Shaping a nanobody against Ycf3

A tyrosine, the last of three in a row, stands out on a largely helical surface of Ycf3, a photosystem I assembly protein from Microcystis aeruginosa. All structures and outcomes here are a model's predictions, plausible but untested by experiment.

Target sequence, possibly a single domain: MAYLNRGVLYYHQQQEPDLALSDYNQAININPREAQAYANRGVLYYYRQEREKAIRDLRQAAELFRQQGDAFYEEIMKVLRELGAV

Starting nanobody: QVQLVESGGGLVQAGGSLRLSCAASGYTFSIFGMGWYRQAPGKERELVAGIQAFSSSTYYADSVKGRFTISRDNAKNTVYLQMNSLKPEDTAVYYCAAELLGGRGKTYWGQGTQVTVSS

The predicted pose of the binder on its target:
């Protein structure tokens, strides 16, 4: 949780996109079922123009939200549709 | 382009309540964290309340905790600020903001709505 929130705070600065990625990676390492960490990392990859990595992470976030019965599944699916990945 | 339109401001007596709304358009609302900021005359704009993307996690400034509640309705692309127990010091222009990655990325702003709390 702390690593997830810290990664969100660091994205804006040039060095901080790398730190944001590191924080999301660490959040996933600590809890590989934390759907929001994959969603946030997917958004980061999208804005870095790393489309395939973005889609991979967004699909993982969608699957975890689906398994958890979380309504954010539908929100991730909207993003995937906009990316042409569904 | 993201567009944000605030509404619900106005004049209210101290102790009263207002509900602000912010309707978003442009593209997928879900990827944005949403925030309410306020700016009183002669002061800097300050974050009042925020809600993260893909989460129920919220933030409140100490001056409004227990009195204000932020919420979002992703089906309507709308974020709300319920303001209870209003005080004259809450008088300000209130701005809605759509923020990528907690404000570290692109931020879009509304035009603002005036809230005036009289004694």
């Amino acid at each position: 949780m702390a690593y997830l929130n810290r990664g969100v705070l660091y994205y804006h600065q040039q060095q901080e996109p790398d730190l944001a990625l590191s924080d999301y990676n660490q959040a996933i390492n600590i809890n590989p079922r934390e759907a929001q960490a994959y969603a946030n990392r997917g958004v980061l990859y999208y804005y870095r123009q790393e489309r395939e990595k973005a889609i991979r992470d967004l699909r993982q976030a969608a699957e975890l939200f689906r398994q958890q019965g979380d309504a954010f599944y539908e929100e991730i699916m909207k993003v995937l549709r906009e990316l042409g990945a569904v | 382009q993201v567009q944000l339109v605030e509404s619900g401001g106005g004049l209210v007596q101290a102790g009263g309540s207002l509900r602000l709304s912010c309707a978003a358009s442009g593209y997928t609302f879900s990827i944005f964290g949403m925030g309410w900021y306020r700016q009183a005359p002669g002061k800097e704009r300050e974050l009042v309340a925020g809600i993260q993307a893909f989460s129920s996690s919220t933030y409140y400034a100490d001056s409004v905790k227990g009195r204000f509640t932020i919420s979002r309705d992703n089906a309507k692309n709308t974020v709300y600020l319920q303001m209870n127990s209003l005080k004259p010091e809450d008088t300000a222009v209130y701005y809605c903001a759509a923020e990528l990655l907690g404000g570290r990325g692109k931020t879009y702003w509304g035009q603002g709505t005036q809230v005036t709390v009289s004694s």

Numbering is sequential along each chain. Substitutions are in the binder, mostly within its loops CDR1, CDR2 and CDR3. Each trial modifies the best design so far, the incumbent, and is compared with it. The model cannot reliably place the starting nanobody on the target.

Problem: What does leucine 101 to aspartate do in CDR3?

Solution: Predicted binding is about the same. With either a greasy or an acidic side chain here, the placement is too uncertain to interpret. The starting design stays.

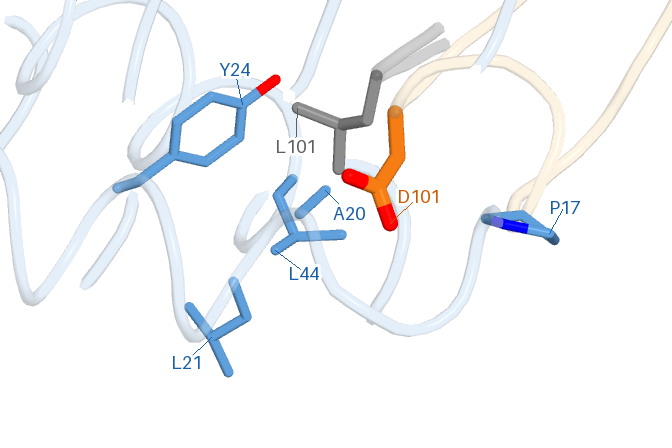
Leucine 101 to aspartate with target Pro17 and Leu44; close-ups show old side chains in gray, new ones in orange and target residues in blue. Here and below, any dashes link polar atoms that lie close in one sampled model; some don't hold up in repeat predictions, and the text doesn't count them.

Problem: How does glutamine 52 to threonine fare in CDR2?

Solution: Predicted affinity is lower, so glutamine stays. Threonine is also polar but has less reach, though neither design docks clearly enough to show whether that matters.

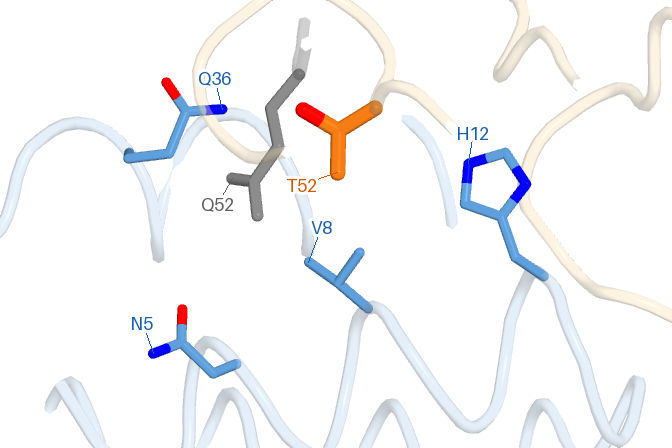
Glutamine 52 to threonine with target Val8, His12 and Gln36.

Problem: What comes of glycine 102 to histidine in CDR3?

Solution: The predicted effect is neutral. Adding a ring to this flexible position leaves the binder's location unresolved, and the substitution is dropped.

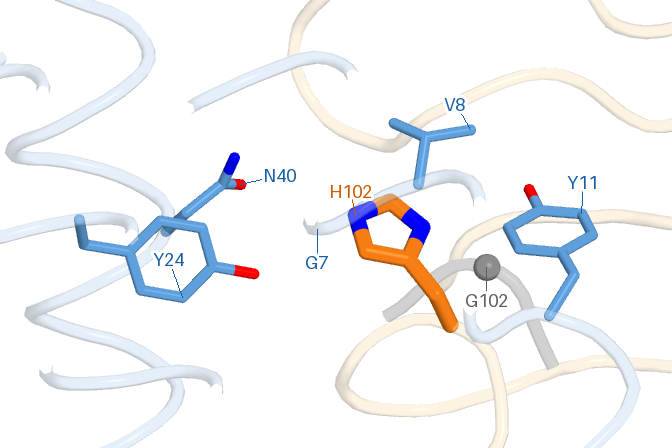
Glycine 102 to histidine with target Val8, Tyr11 and Asn40.

Problem: What happens with glutamine 52 to leucine and glycine 103 to leucine?

Solution: The pair is predicted to be harmful and is discarded. It makes CDR2 and CDR3 more hydrophobic, but yields no dependable contacts to explain the loss.

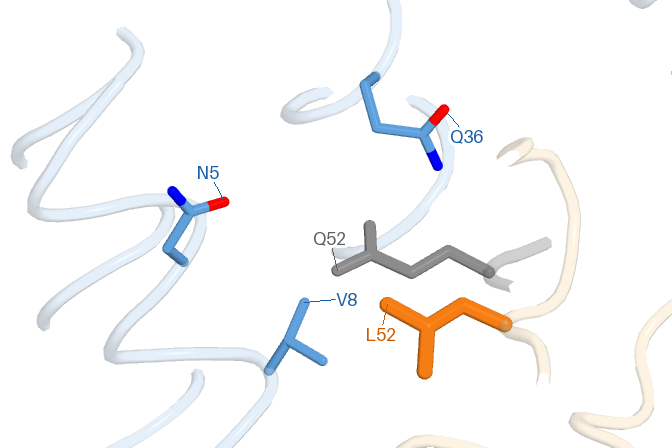
Glutamine 52 to leucine with target Asn5, Val8 and Gln36.

Problem: What does tyrosine 27 to arginine do in CDR1?

Solution: Predicted binding is stronger, and this becomes the incumbent. The binder now settles in a definite position, with Arg27 grazing the target's Glu82. Opposite charges may help, although so light a contact hardly explains the whole change.

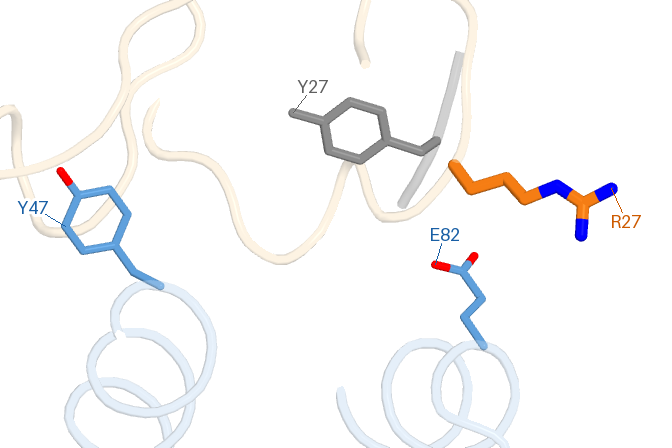
Tyrosine 27 to arginine with target Tyr47 and Glu82.

Problem: How do glutamine 52 to tyrosine and phenylalanine 54 to serine fare in CDR2?

Solution: The modelled interface deteriorates sharply, and both are rejected. In the incumbent, Gln52 rests on the target's Val8 and hydrogen-bonds to Gln36, while Phe54 lies against the target's Ala39, Glu75 and Ile76. The variant has no reliable placement. Serine probably cannot fill the ring's space, but tyrosine may also fit poorly.

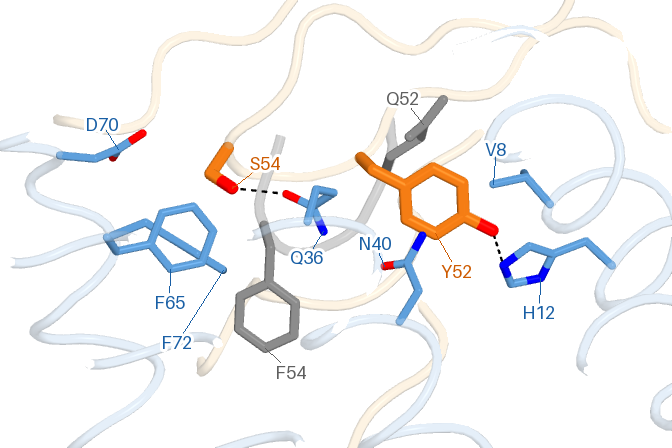
Glutamine 52 to tyrosine and phenylalanine 54 to serine with target Val8, Gln36 and Phe72.

Problem: What follows from serine 30 to glycine, glutamine 52 to arginine and alanine 53 to glycine?

Solution: Predicted affinity is much lower, and the incumbent stands. The binder's Ser30 hydrogen-bonds to the target's Glu75, and both Gln52 and the Ala53 backbone bond to the target's Gln36. The variant no longer docks convincingly, perhaps because it disturbs this polar network, though no single substitution can be blamed.

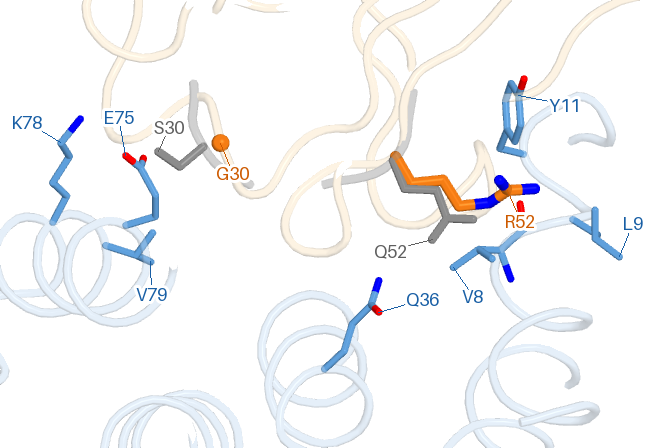
Serine 30 to glycine and glutamine 52 to arginine with target Val8, Gln36 and Glu75.

Problem: What does leucine 100 to threonine do in CDR3?

Solution: The predicted effect is negative, so leucine stays. It only brushes the target's Val43 and Tyr47, yet with threonine the placement becomes uncertain. That light hydrophobic contact may matter in this version of the loop.

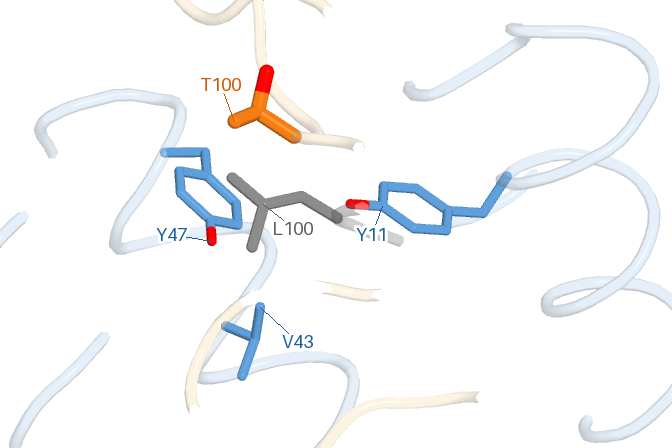
Leucine 100 to threonine with target Val43 and Tyr47.

Problem: What comes of serine 30 to glycine, phenylalanine 32 to tyrosine and serine 56 to proline?

Solution: The modelled interface improves, and all three are carried forward. Gly30 gives up serine's bond to the target's Glu75 and just reaches Val79. Tyr32, like phenylalanine, has no consistent partner. Pro56 sits against the target's Phe72, which serine only skimmed, and proline's ring generally suits an aromatic face. The binder also shifts, bringing its Thr28 onto the target's Leu83 and its Phe54 onto Val79. The gain may come from this new seating.

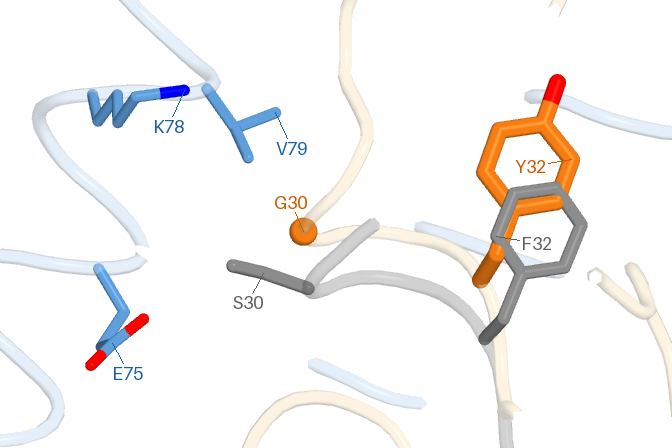
Serine 30 to glycine and phenylalanine 32 to tyrosine with target Glu75, Lys78 and Val79.

Problem: How do leucine 101 to glutamate and glycine 102 to serine fare in CDR3?

Solution: Predicted affinity is higher, and the pair joins the incumbent. Leucine's packing on the target's Val43, Leu44 and Tyr47 gives way to glancing glutamate contacts with Gln15, Pro17, Leu44 and Tyr47. Position 102 trades faint contact with the target's Tyr11 and His12 for a hydrogen bond from its backbone to Gln15. A more polar loop may suit this edge of the site.

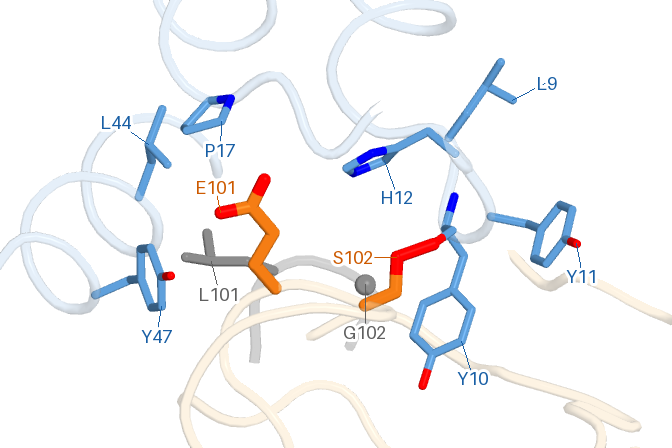
Leucine 101 to glutamate and glycine 102 to serine with target Tyr11, His12 and Tyr47.

Problem: What does glycine 33 to glutamate do in CDR1?

Solution: Predicted binding is weaker, so glycine is retained. Glycine has no regular partner, whereas glutamate leans on and hydrogen-bonds to the target's His12. The binder's Asn77 also gains a bond to Lys78, and its Ser102 to His12 and the Tyr11 backbone. These additions do not explain the loss; burying a charge might cost more than they return.

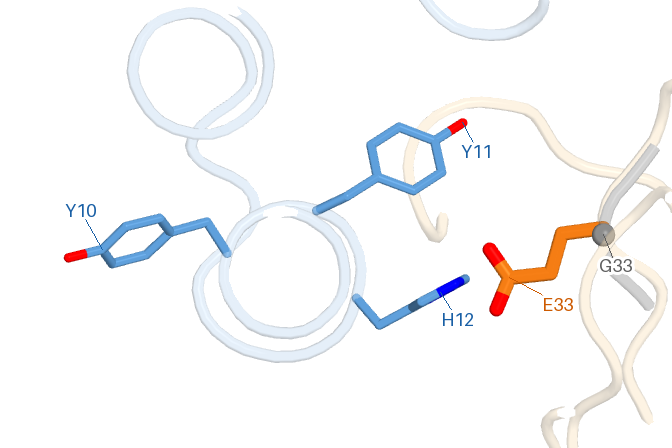
Glycine 33 to glutamate with target Tyr10, Tyr11 and His12.

Problem: What happens with arginine 27 to tyrosine, glutamine 52 to glycine and serine 102 to glycine?

Solution: The set is predicted to be very harmful and is dropped. In the incumbent, Arg27 bonds to the backbone of the target's Glu82, Gln52 grazes Val8, and the Ser102 backbone bonds to Gln15. The variant cannot be placed with assurance, possibly because all three loops loosen together.

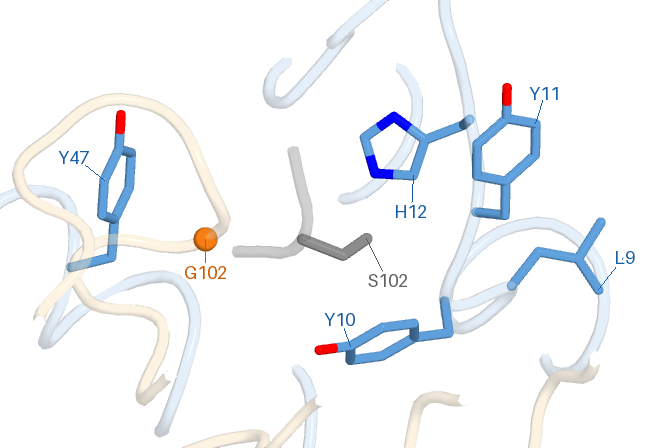
Serine 102 to glycine with target Tyr11, His12 and Tyr47.

Problem: How do phenylalanine 54 to methionine and tyrosine 59 to phenylalanine fare in CDR2?

Solution: Predicted affinity falls steeply, and neither is kept. Phe54 nestles among the target's Ala39, Val43, Leu58, Glu75, Ile76 and Val79, its backbone bonded to Gln36, while the binder's Tyr59 has no lasting contact. The variant lacks a clear docking position. The likelier cause is flexible methionine replacing a rigid ring in this mostly hydrophobic pocket.

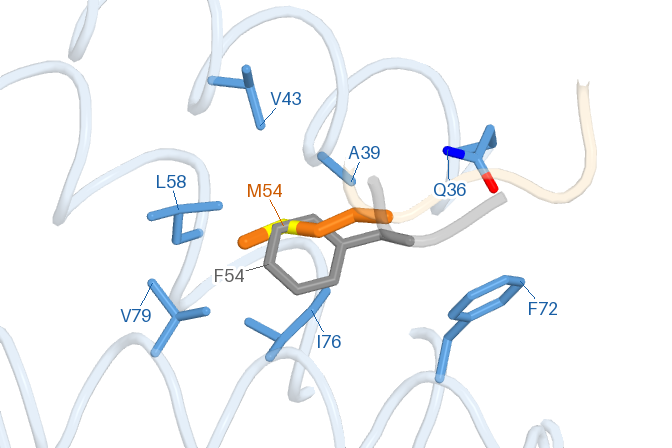
Phenylalanine 54 to methionine with target Ala39, Val43, Leu58 and Ile76.

Problem: What follows from glycine 50 to serine, phenylalanine 54 to methionine and serine 55 to glycine?

Solution: Predicted binding is far weaker, leaving the incumbent unchanged. The binder's Gly50 has no stable partner and its Ser55 only skims the target's Gln36 and Phe72, so Phe54 has the most to lose. Placement again becomes unreliable. Methionine is the common suspect in these two trials, although neither isolates it.

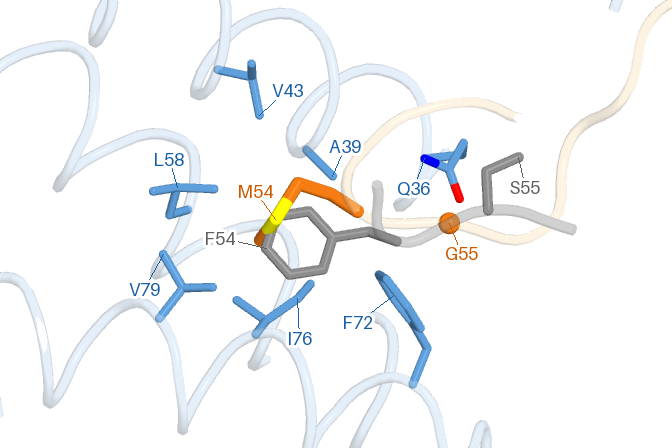
Phenylalanine 54 to methionine and serine 55 to glycine with target Gln36, Phe72 and Ile76.

Problem: What comes of isoleucine 31 to valine and arginine 104 to leucine?

Solution: The modelled interface deteriorates, and both are set aside. Val31 keeps isoleucine's contacts with the target's Val43, Tyr46 and Val79, adding a bond from its backbone to Tyr47. Leu104 presses on the target's Tyr47 and Arg48, where arginine lightly met Gln15 and Tyr47. However, the binder's Leu100 loses its packing on Tyr46. That loss, or valine's smaller bulk, may outweigh the gains.

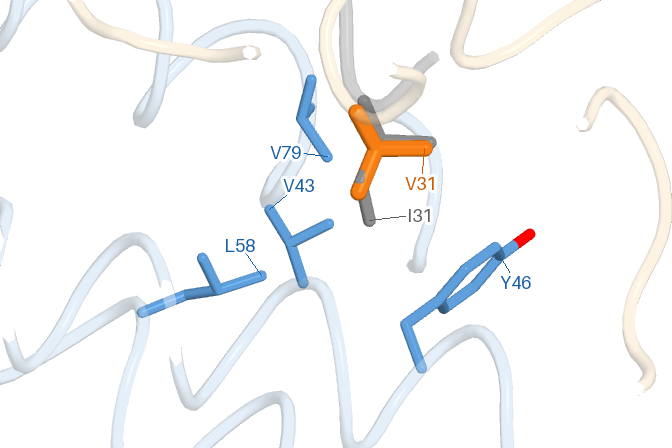
Isoleucine 31 to valine with target Val43, Tyr46 and Val79.

Problem: What does arginine 27 to histidine do in CDR1?

Solution: It is predicted to be harmless but no better, so arginine stays. Histidine keeps the hydrogen bond to the backbone of the target's Glu82 and also rests against that residue. Since histidine is usually uncharged, hydrogen bonding may matter more here than charge.

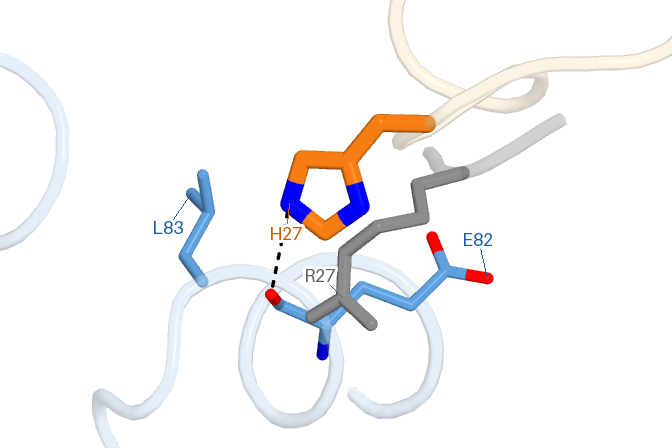
Arginine 27 to histidine with target Glu82 and Leu83.

Problem: How do glutamate 99 to glycine, leucine 100 to threonine and arginine 104 to valine fare in CDR3?

Solution: Predicted binding is much stronger, and all three are adopted. Gly99 brushes the target's Tyr47, where glutamate had no settled contact. Thr100 surrenders leucine's packing on Tyr46 and Tyr47, and Val104 rests on Pro17 in place of arginine's slight contacts with Gln15 and Tyr47. The binder's Tyr32 now lies against both target tyrosines, and its Thr28 hydrogen-bonds to Tyr46. Smaller CDR3 side chains may make room for CDR1. Threonine 100 alone was unfavorable earlier, so its effect may depend on context, or its companions may compensate.

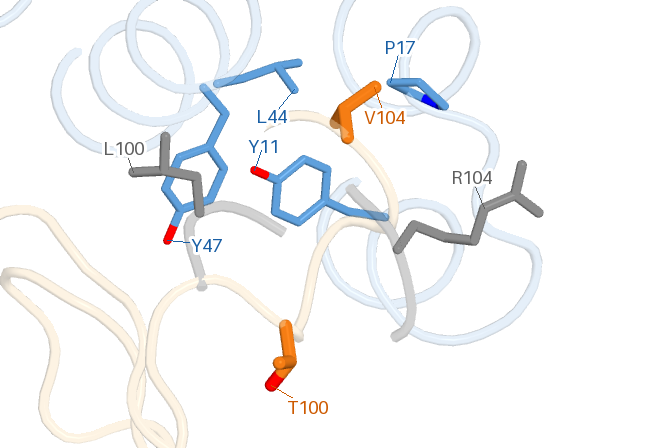
Leucine 100 to threonine and arginine 104 to valine with target Pro17, Leu44 and Tyr47.

This design is the overall best, with a confidently modelled interface and far stronger predicted binding than the start.

Final nanobody: QVQLVESGGGLVQAGGSLRLSCAASGRTFGIYGMGWYRQAPGKERELVAGIQAFSPSTYYADSVKGRFTISRDNAKNTVYLQMNSLKPEDTAVYYCAAGTESGVGKTYWGQGTQVTVSS

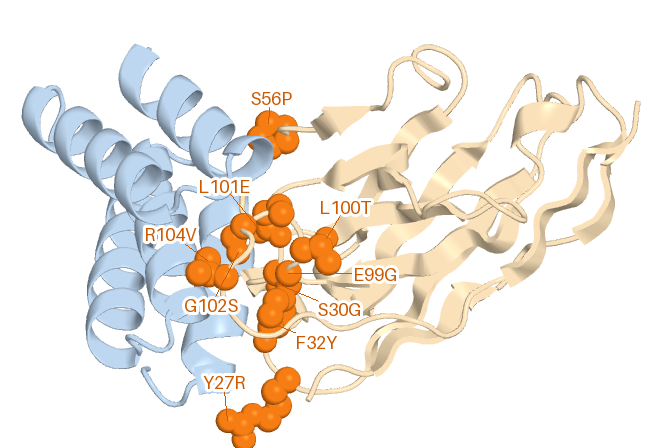
The whole final complex, with the target pale blue, the binder pale orange and side chains that differ from the start as orange spheres.

The predictions favor an aromatic anchor, the binder's Phe54, in the target pocket around Ala39, Val43, Leu58, Ile76 and Val79. Hydrophobic Ile31 and aromatic Tyr32 cover the target's Tyr46, while Pro56 meets its Phe72 and compact Val104 its Pro17.

Around this core, they favor polar side chains: arginine or histidine at binder position 27 for the target's Glu82 backbone, Thr28 for Tyr46, and Gln52 for His12. The binder's Glu101 and Ser102 lie against the target's Tyr11 and Tyr47, with glutamate hydrogen-bonding to the latter. Framework Asn74 and Asn77 bond to the target's Glu75 and Lys78.

They disfavor glutamate at binder position 33 and every tested design replacing Gln52 or Phe54, though most of those carry other substitutions too. Extra hydrogen bonds alone do not ensure higher predicted affinity, and the largest predicted gain comes with smaller side chains in CDR3.